# Reading a nanobody interface with 7,8-dihydroneopterin aldolase

The target was 7,8-dihydroneopterin aldolase from Alphaproteobacteria: MDRVRINVTKLALFAYHGVNDEEQRLGQRFYIDMSLIVAPVLATKSDLLDDTISYEDVIHCAEDAFLEKKYRTIERAASAVGSAIMAQFPTIQNLSVTVHKPSAPVAAIFDDVAVTVDFSRDG

The starting binder was a 117-residue nanobody: DVQLVESGGGVVQPGGSLRLSCVASGYTSDIDMWGWYRQAPGKEREKVAHIFSSGFTIYADSAKGRFTISRDESKNTVYLQMNSLRPEDTAAYYCRAYLRGEYRFYWGQGTLVTVSS

This is the structural model for those sequences.
């Protein structure tokens, strides 16, 4: 059976995650990268939508989980997104979720802060 | 301003059915996600079902196989068809909408569902 890697790059979401009052009141832009390995996939042979996972549906699942609650840390937000996706799509074997917080309120000069959480379907 | 109005709640016997409706008005940007939530007395509010403008749906485990969320795009209405109702489904049911253009959720005031003999 074929394995397929699907990448979603730089999904932009506005949300209120963070520990500071300003973050939780004002919000900021986050970006989500997702890399998923799906198996088995028949769409590489059949060209049928029912034989593949819908990346649009995966994006919706990520949005739903990311926006459901205000999280204090991006580690928790990434974990919530990945857990929701793994539960919703049984054919995903591996998933990597990266949450970017480029406007993190840190007294330092940097372009970005990001956290990656990896998921594997092992019983 | 944006208002969500639920209707269709009431008293029904176990095994019965109800259809809830939620109508949105006063919005000026697209509604990206619709949801139904419920809150039983003394319990936390919990997700029941969500639907996206694309038609993608997410259900809580307690709702799968018994409840169906749907929407009528032309009427800005979302529905929750509840079948095979059980006493544990007794709760206030709330509609929620997310407007991406505002980065904001809106809630209805709720409609009461009571399942009892």
């Amino acid at each position: 059976m074929d394995r397929v890697r699907i990448n979603v790059t730089k999904l932009a979401l506005f949300a209120y995650h963070g520990v500071n009052d300003e973050e939780q009141r004002l919000g900021q832009r986050f970006y989500i990268d997702m890399s998923l390995i799906v198996a088995p996939v028949l769409a590489t042979k059949s060209d049928l939508l029912d034989d593949t996972i819908s990346y649009e549906d995966v994006i919706h699942c990520a949005e739903d989980a990311f926006l459901e609650k205000k999280y204090r840390t991006i580690e928790r937000a990434a974990s919530a997104v990945g857990s929701a996706i793994m539960a919703q799509f049984p054919t995903i074997q591996n998933l990597s979720v990266t949450v970017h917080k480029p406007s993190a309120p840190v007294a330092a000069i940097f372009d970005d802060v990001a956290v990656t959480v990896d998921f594997s379907r092992d019983g | 301003d944006v208002q969500l109005v639920e209707s269709g709640g009431g008293v029904v016997q176990p095994g019965g059915s109800l259809r809830l409706s939620c109508v949105a008005s006063g919005y000026t940007s697209d509604i990206d996600m619709w949801g139904w939530y419920r809150q039983a007395p003394g319990k936390e509010r919990e997700k029941v079902a969500h639907i996206f403008s694309s038609g993608f749906t997410i259900y809580a485990d307690s709702a799968k196989g018994r409840f169906t969320i749907s929407r009528d795009e032309s009427k800005n209405t979302v529905y929750l068809q509840m079948n095979s109702l059980r006493p544990e489904d007794t709760a206030a049911y709330y509609c929620r909408a997310y407007l991406r253009g505002e980065y904001r959720f809106y809630w209805g005031q709720g409609t009461l569902v009571t399942v009892s003999s």

The site centred on an acidic helical surface of the target, where Asp57, Glu63, Asp64 and Glu68 lay alongside His60 and Leu67. The binder's CDR2 loop covered target His60 and Asp64, while its framework met target Asp64 and Glu68. CDR3 engaged target Glu63, Leu67 and Glu68 and reached beyond the helix to target Phe14, Tyr16 and Arg29.

Every structure and binding outcome here was computed, not measured. Numbering runs sequentially along each chain rather than by an antibody scheme, and residues belong to the binder unless identified as the target's. Each variant was compared with the template, the best design up to that point.

## 1. T57S and Y98H

When T57S and Y98H were introduced, predicted binding declined sharply. Tyr98 in CDR3 had rested against target Leu67, while Thr57 in CDR2 only grazed target Gln88. A smaller, more polar histidine may cover leucine poorly, but the variant could not be placed reliably, and neither mutation could be singled out. Both were dropped.

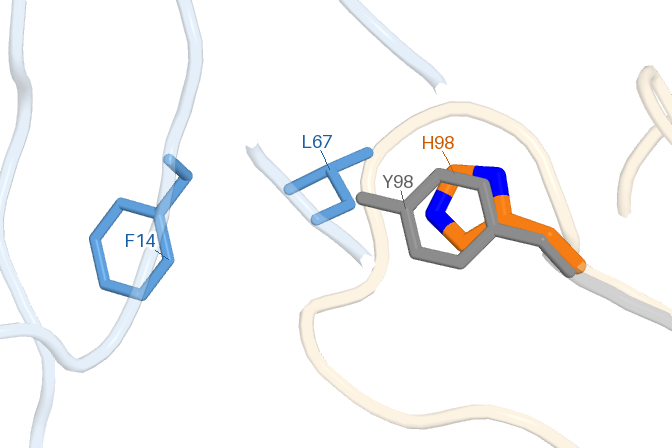
Y98H laid onto the template's pose, with the old side chain gray, the new one orange, and target Phe14 and Leu67 blue. The close-ups each come from a single predicted structure, whose polar contacts are dashed; only those that persist from model to model count as bonds in the text.

## 2. M33I and R104Q

With M33I and R104Q, the variant was predicted to outperform the template, and it took over that role. Met33 in CDR1 had only brushed target Asp64 and Leu67, whereas the branched Ile33 packed against target Glu63. In CDR3, Arg104 had lacked a stable partner, but the amide-bearing Gln104 hydrogen-bonded to target Tyr16. Either new contact could have helped.

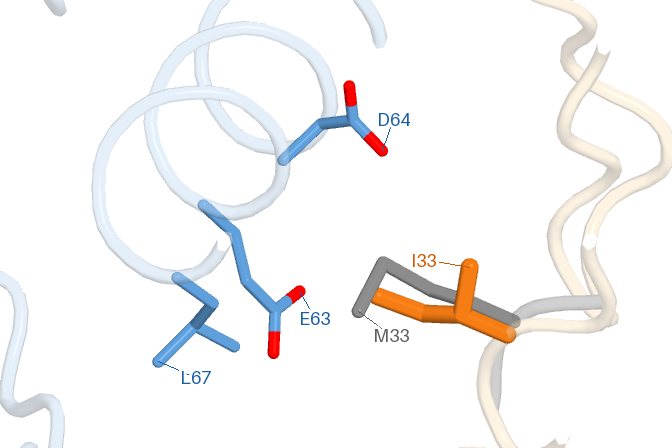
M33I with target Glu63, Asp64 and Leu67.

## 3. F52A and F56L

Predicted affinity for the F52A and F56L variant fell steeply, and the template stayed. In CDR2, Phe52 had covered target His60 and Asp64, and Phe56 had lain against target Asp57, His60, Gln88 and Phe89. No dependable binding arrangement emerged, plausibly because removing both rings took away too much packing surface.

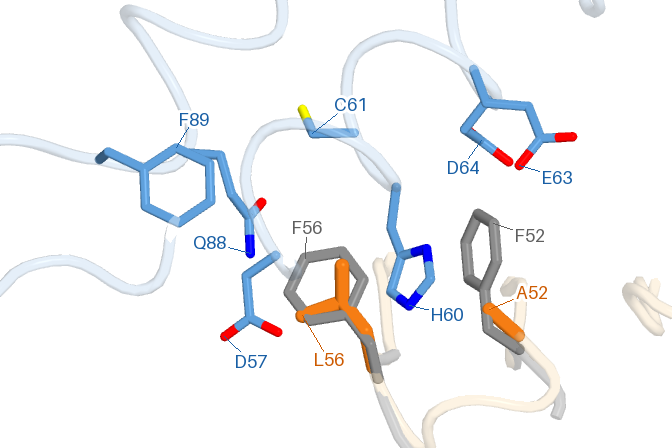
F52A and F56L laid onto the template's pose, with target Asp57, His60, Cys61, Glu63, Asp64, Gln88 and Phe89.

## 4. S54P and R100V

Together, S54P and R100V pushed predicted binding far downward and were discarded. Ser54 in CDR2 had touched and hydrogen-bonded to target His60, while Arg100 in CDR3 formed a salt bridge with target Glu63. Proline lacks a hydroxyl and constrains the backbone, and valine carries no charge. With the variant's placement uncertain, their separate effects remained unknown.

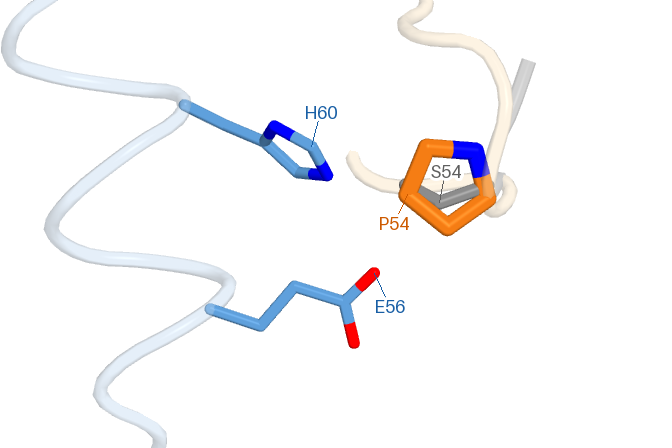
S54P laid onto the template's pose, beside target Glu56 and His60.

## 5. I58L

I58L was roughly binding-neutral in the predictions and was not adopted. Ile58 in CDR2 had packed against target Asp64; leucine kept that contact and also reached target Cys61 and Gln88. The position apparently tolerated either aliphatic shape, and touching more of the target brought no evident advantage.

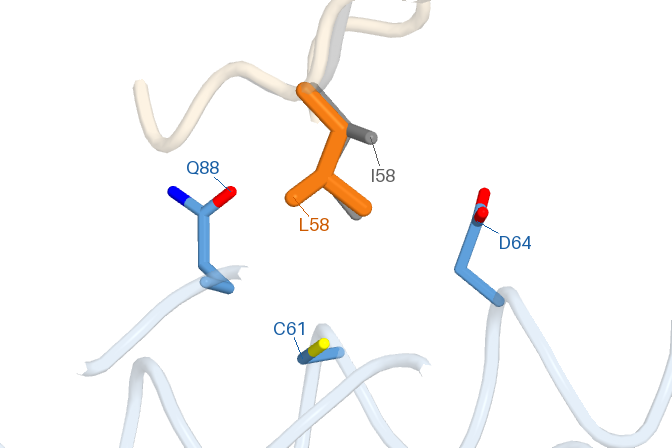
I58L with target Cys61, Asp64 and Gln88.

## 6. R100A and Y103D

The expected effect of R100A and Y103D on affinity was detrimental, so the template stood. Ala100 lost the salt bridge to target Glu63. In CDR3, Asp103 still touched target Phe14 and replaced tyrosine's hydrogen bond to target Arg29 with a salt bridge, but lost the backbone hydrogen bond to target Tyr16. Packing by Ile33 and Ser54 also disappeared. The new charge pair seemingly could not repay these losses.

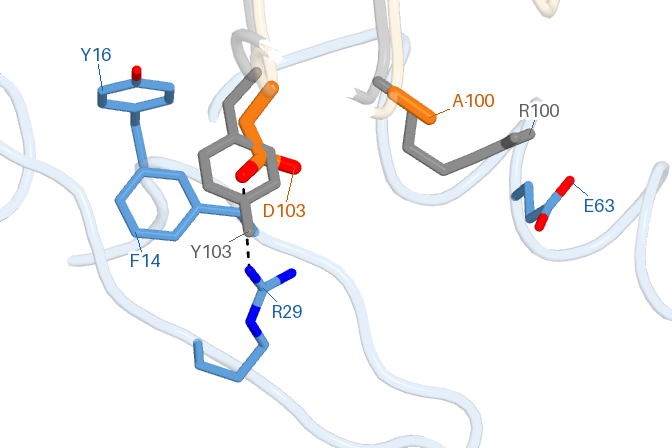
R100A and Y103D with target Phe14, Tyr16, Arg29 and Glu63.

## 7. F56Q

When F56Q was introduced alone, modelled binding dropped severely, and the mutation was rejected. Phe56 had contacted target Asp57, His60, Gln88 and Phe89, whereas the glutamine variant had no trustworthy placement. This suggested that a flexible polar side chain could not replace the broad, hydrophobic ring.

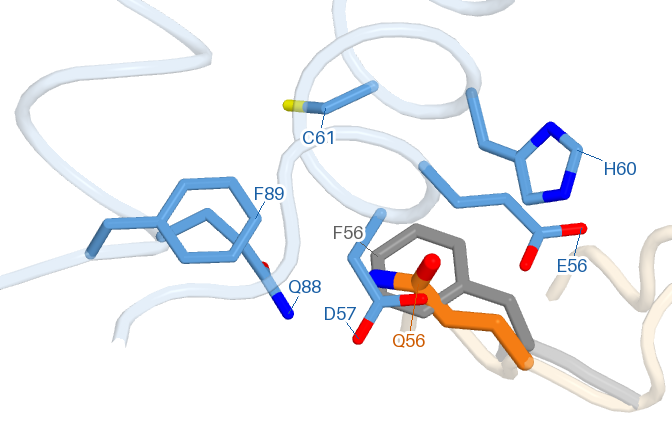
F56Q laid onto the template's pose, with target Glu56, Asp57, His60, Cys61, Gln88 and Phe89.

## 8. H50Y and T57Q

Against a variant carrying H50Y and T57Q, the template remained by far the better predicted binder. His50 in CDR2 had packed against and hydrogen-bonded to target Asp64, while Thr57 scarcely reached target Gln88. The larger tyrosine may have crowded the interface, but the modelled complex was too uncertain to show this, and T57Q may also have contributed.

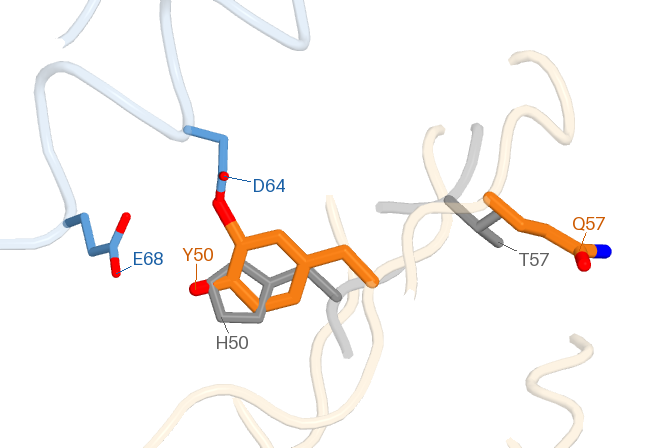
H50Y and T57Q with target Asp64 and Glu68.

## 9. S54T and F105W

Predicted affinity for the S54T and F105W variant went up, making it the new template. Thr54 retained a hydroxyl and preserved serine's hydrogen bond and packing with target His60. In CDR3, Phe105 had leaned on target Leu67; Trp105 covered target Leu67 and Glu68 and hydrogen-bonded to that leucine's backbone.

Arg96 gained a hydrogen bond to the backbone of target Glu68, although Ile33 and Tyr37 lost packing. Tryptophan's larger ring and NH donor offered a plausible explanation, but neither mutation was tested alone.

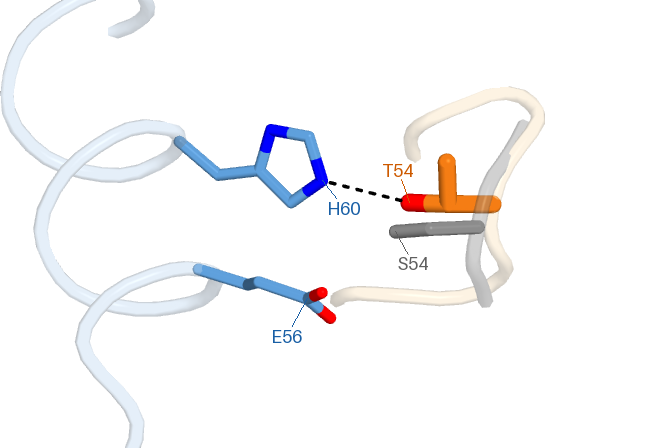
S54T with target Glu56 and His60.

## 10. F56L and I58L

F56L and I58L drove predicted binding steeply downward and were not kept. Phe56 had lain against target Asp57, His60 and Cys61, and Ile58 against target Asp64; the variant found no convincing position. Because I58L had been about neutral on an earlier template, loss of the Phe56 ring was the likelier cause.

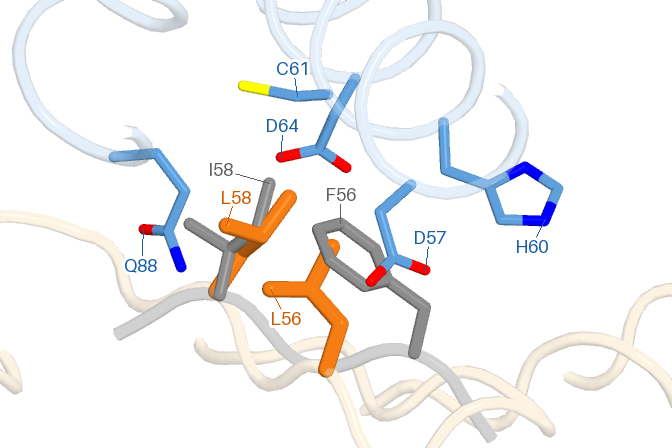
F56L and I58L with target Asp57, His60, Cys61, Asp64 and Gln88.

## 11. I33K and Y98F

The combination of I33K and Y98F was a large loss for predicted binding, leaving the template unchanged. Ile33 had skimmed target Asp64 and Tyr98 had covered target Leu67, but neither replacement held a lasting contact. The binder shifted: Thr54 met target Glu56 and lost its hydrogen bond to target His60, while Lys47 and Phe52 lost some packing. The added charge, the missing hydroxyl or both may have unsettled the fit.

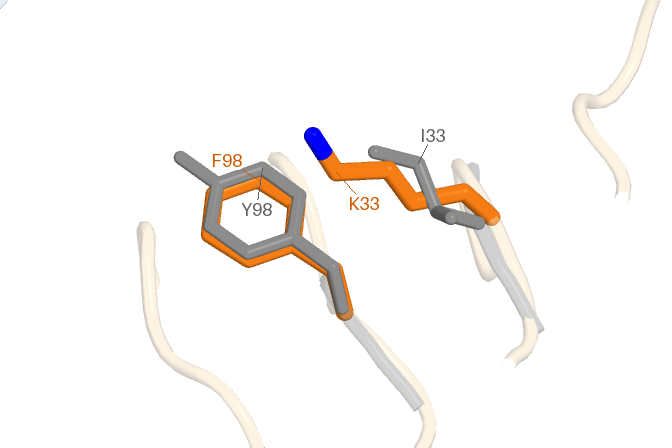
I33K and Y98F, with the old binder laid onto the new pose and no target residue close enough to draw.

## 12. R96G and R100K

The computed effect of R96G and R100K on affinity was strongly detrimental, and both CDR3 mutations were dropped. Lys100 preserved the salt bridge with target Glu63, but Gly96 lost arginine's hydrogen bond to the backbone of target Glu68. Gln104 also lost its bond to target Tyr16, and Trp105 its packing against target Leu67. Glycine may have loosened the loop, though its effect was not isolated.

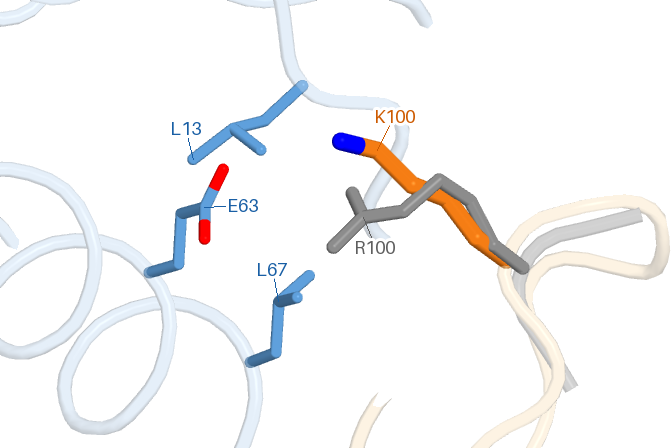
R100K with target Leu13, Glu63 and Leu67.

## 13. D32Y

When D32Y was introduced, predicted binding improved, and the variant became the template. Asp32 in CDR1 had made no persistent contact. Tyr32 hydrogen-bonded to target His60 and Glu63 and packed against the latter. Tyr37 regained packing with target Glu68, while Arg100 lost its salt bridge to target Glu63. Tyrosine's reach probably helped, as might removing a negative charge near an acidic surface.

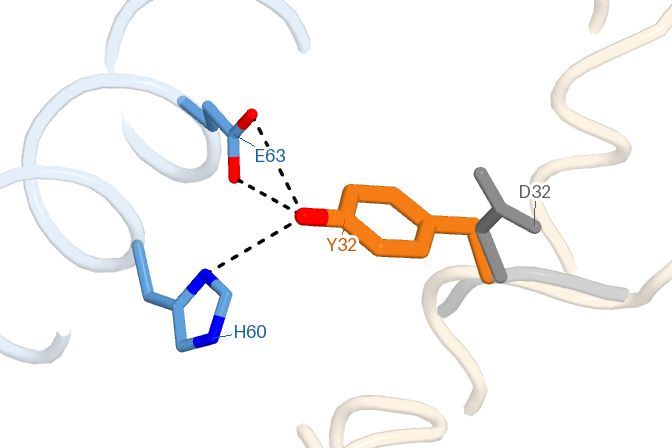
D32Y with target His60 and Glu63.

## 14. Y32T and I33A

With Y32T and I33A, the variant was expected to bind far less well than the template, which was retained. Tyr32 had engaged target His60 and Glu63, while Ile33 lightly touched target Asp64 and Leu67. Shortening both side chains may have removed support from CDR1, but no reliable complex was available to confirm it.

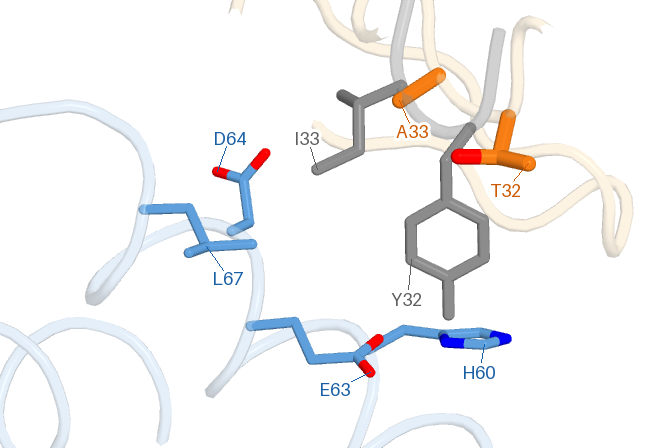
Y32T and I33A laid onto the template's pose, with target His60, Glu63, Asp64 and Leu67.

## 15. Y98M and Y103Q

Predicted affinity for the Y98M and Y103Q variant went down sharply, and it was set aside. Met98 lost tyrosine's contact with target Leu67. Gln103 still packed against target Phe14 and hydrogen-bonded to its backbone, but the bond to target Tyr16 vanished.

Tyr32, Thr54 and Phe56 gained packing, whereas His50 and Phe52 stopped packing against target Asp64 and Arg96 lost its hydrogen bond. One or both replaced tyrosines may have helped align the wider interface.

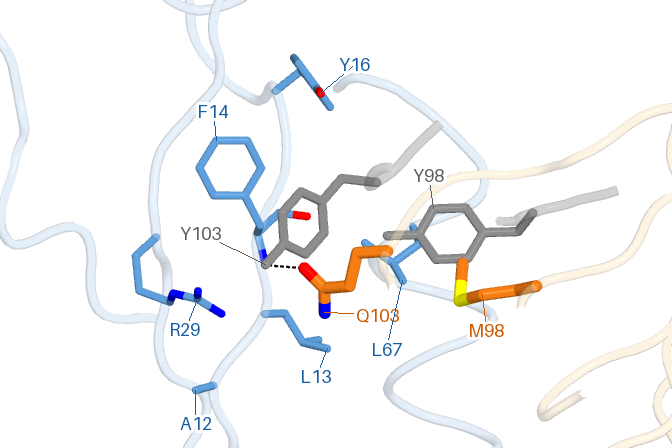
Y98M and Y103Q with target Ala12, Leu13, Phe14, Tyr16, Arg29 and Leu67.

## 16. Y32N

Y32N pushed predicted binding downward and was not kept. Asn32 held none of tyrosine's contacts with target His60 and Glu63, presumably because it was too short, and Tyr37 lost packing with target Glu68. Arg100 recovered its salt bridge and Phe56 reached target Gln88 and Phe89, apparently without compensating.

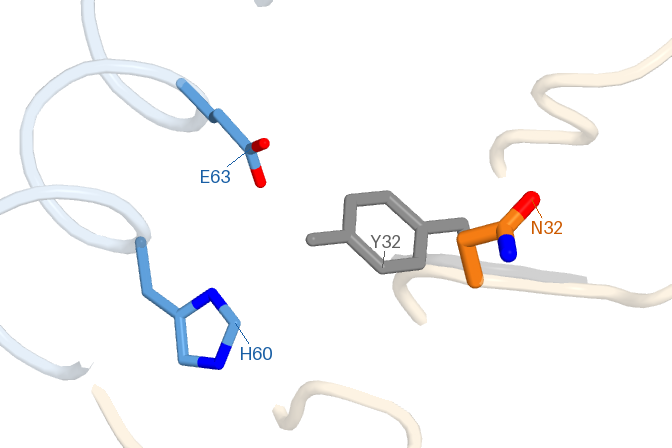
Y32N with target His60 and Glu63.

## The resulting design

The best design was variant 13, which carried D32Y, M33I, S54T, R104Q and F105W. It was predicted to bind far better than the starting nanobody, with a confidently modelled interface.

Its sequence was: DVQLVESGGGVVQPGGSLRLSCVASGYTSDIYIWGWYRQAPGKEREKVAHIFSTGFTIYADSAKGRFTISRDESKNTVYLQMNSLRPEDTAAYYCRAYLRGEYQWYWGQGTLVTVSS

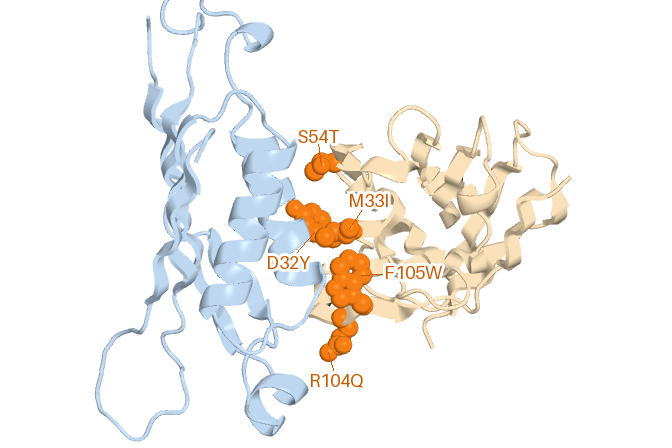
The whole final complex, with the target pale blue, the binder pale orange and side chains that differ from the start as orange spheres.

## What this target wants from a binder

The predictions favored aromatic side chains along the acidic helix, several also offering hydrogen bonds. Single mutations gave the clearest support to Phe56 over target Asp57 and His60, and to Tyr32 reaching target His60 and Glu63.

Paired mutations supported, less directly, His50 and Phe52 at target Asp64, Tyr98 and Trp105 at target Leu67, Arg96 at target Glu68, and Tyr103 and Gln104 around target Phe14 and Tyr16. A small hydroxyl-bearing residue suited position 54, isoleucine suited 33, and either isoleucine or leucine served at 58. Framework Tyr37 and Lys47 supplied polar partners for the target's acids but were never varied.

The predictions argued against replacing the interface rings with smaller or flexible side chains, and against relying on charge alone. Variants that added a lysine, gained a salt bridge or restored one still lost predicted affinity when a well-placed tyrosine was given up.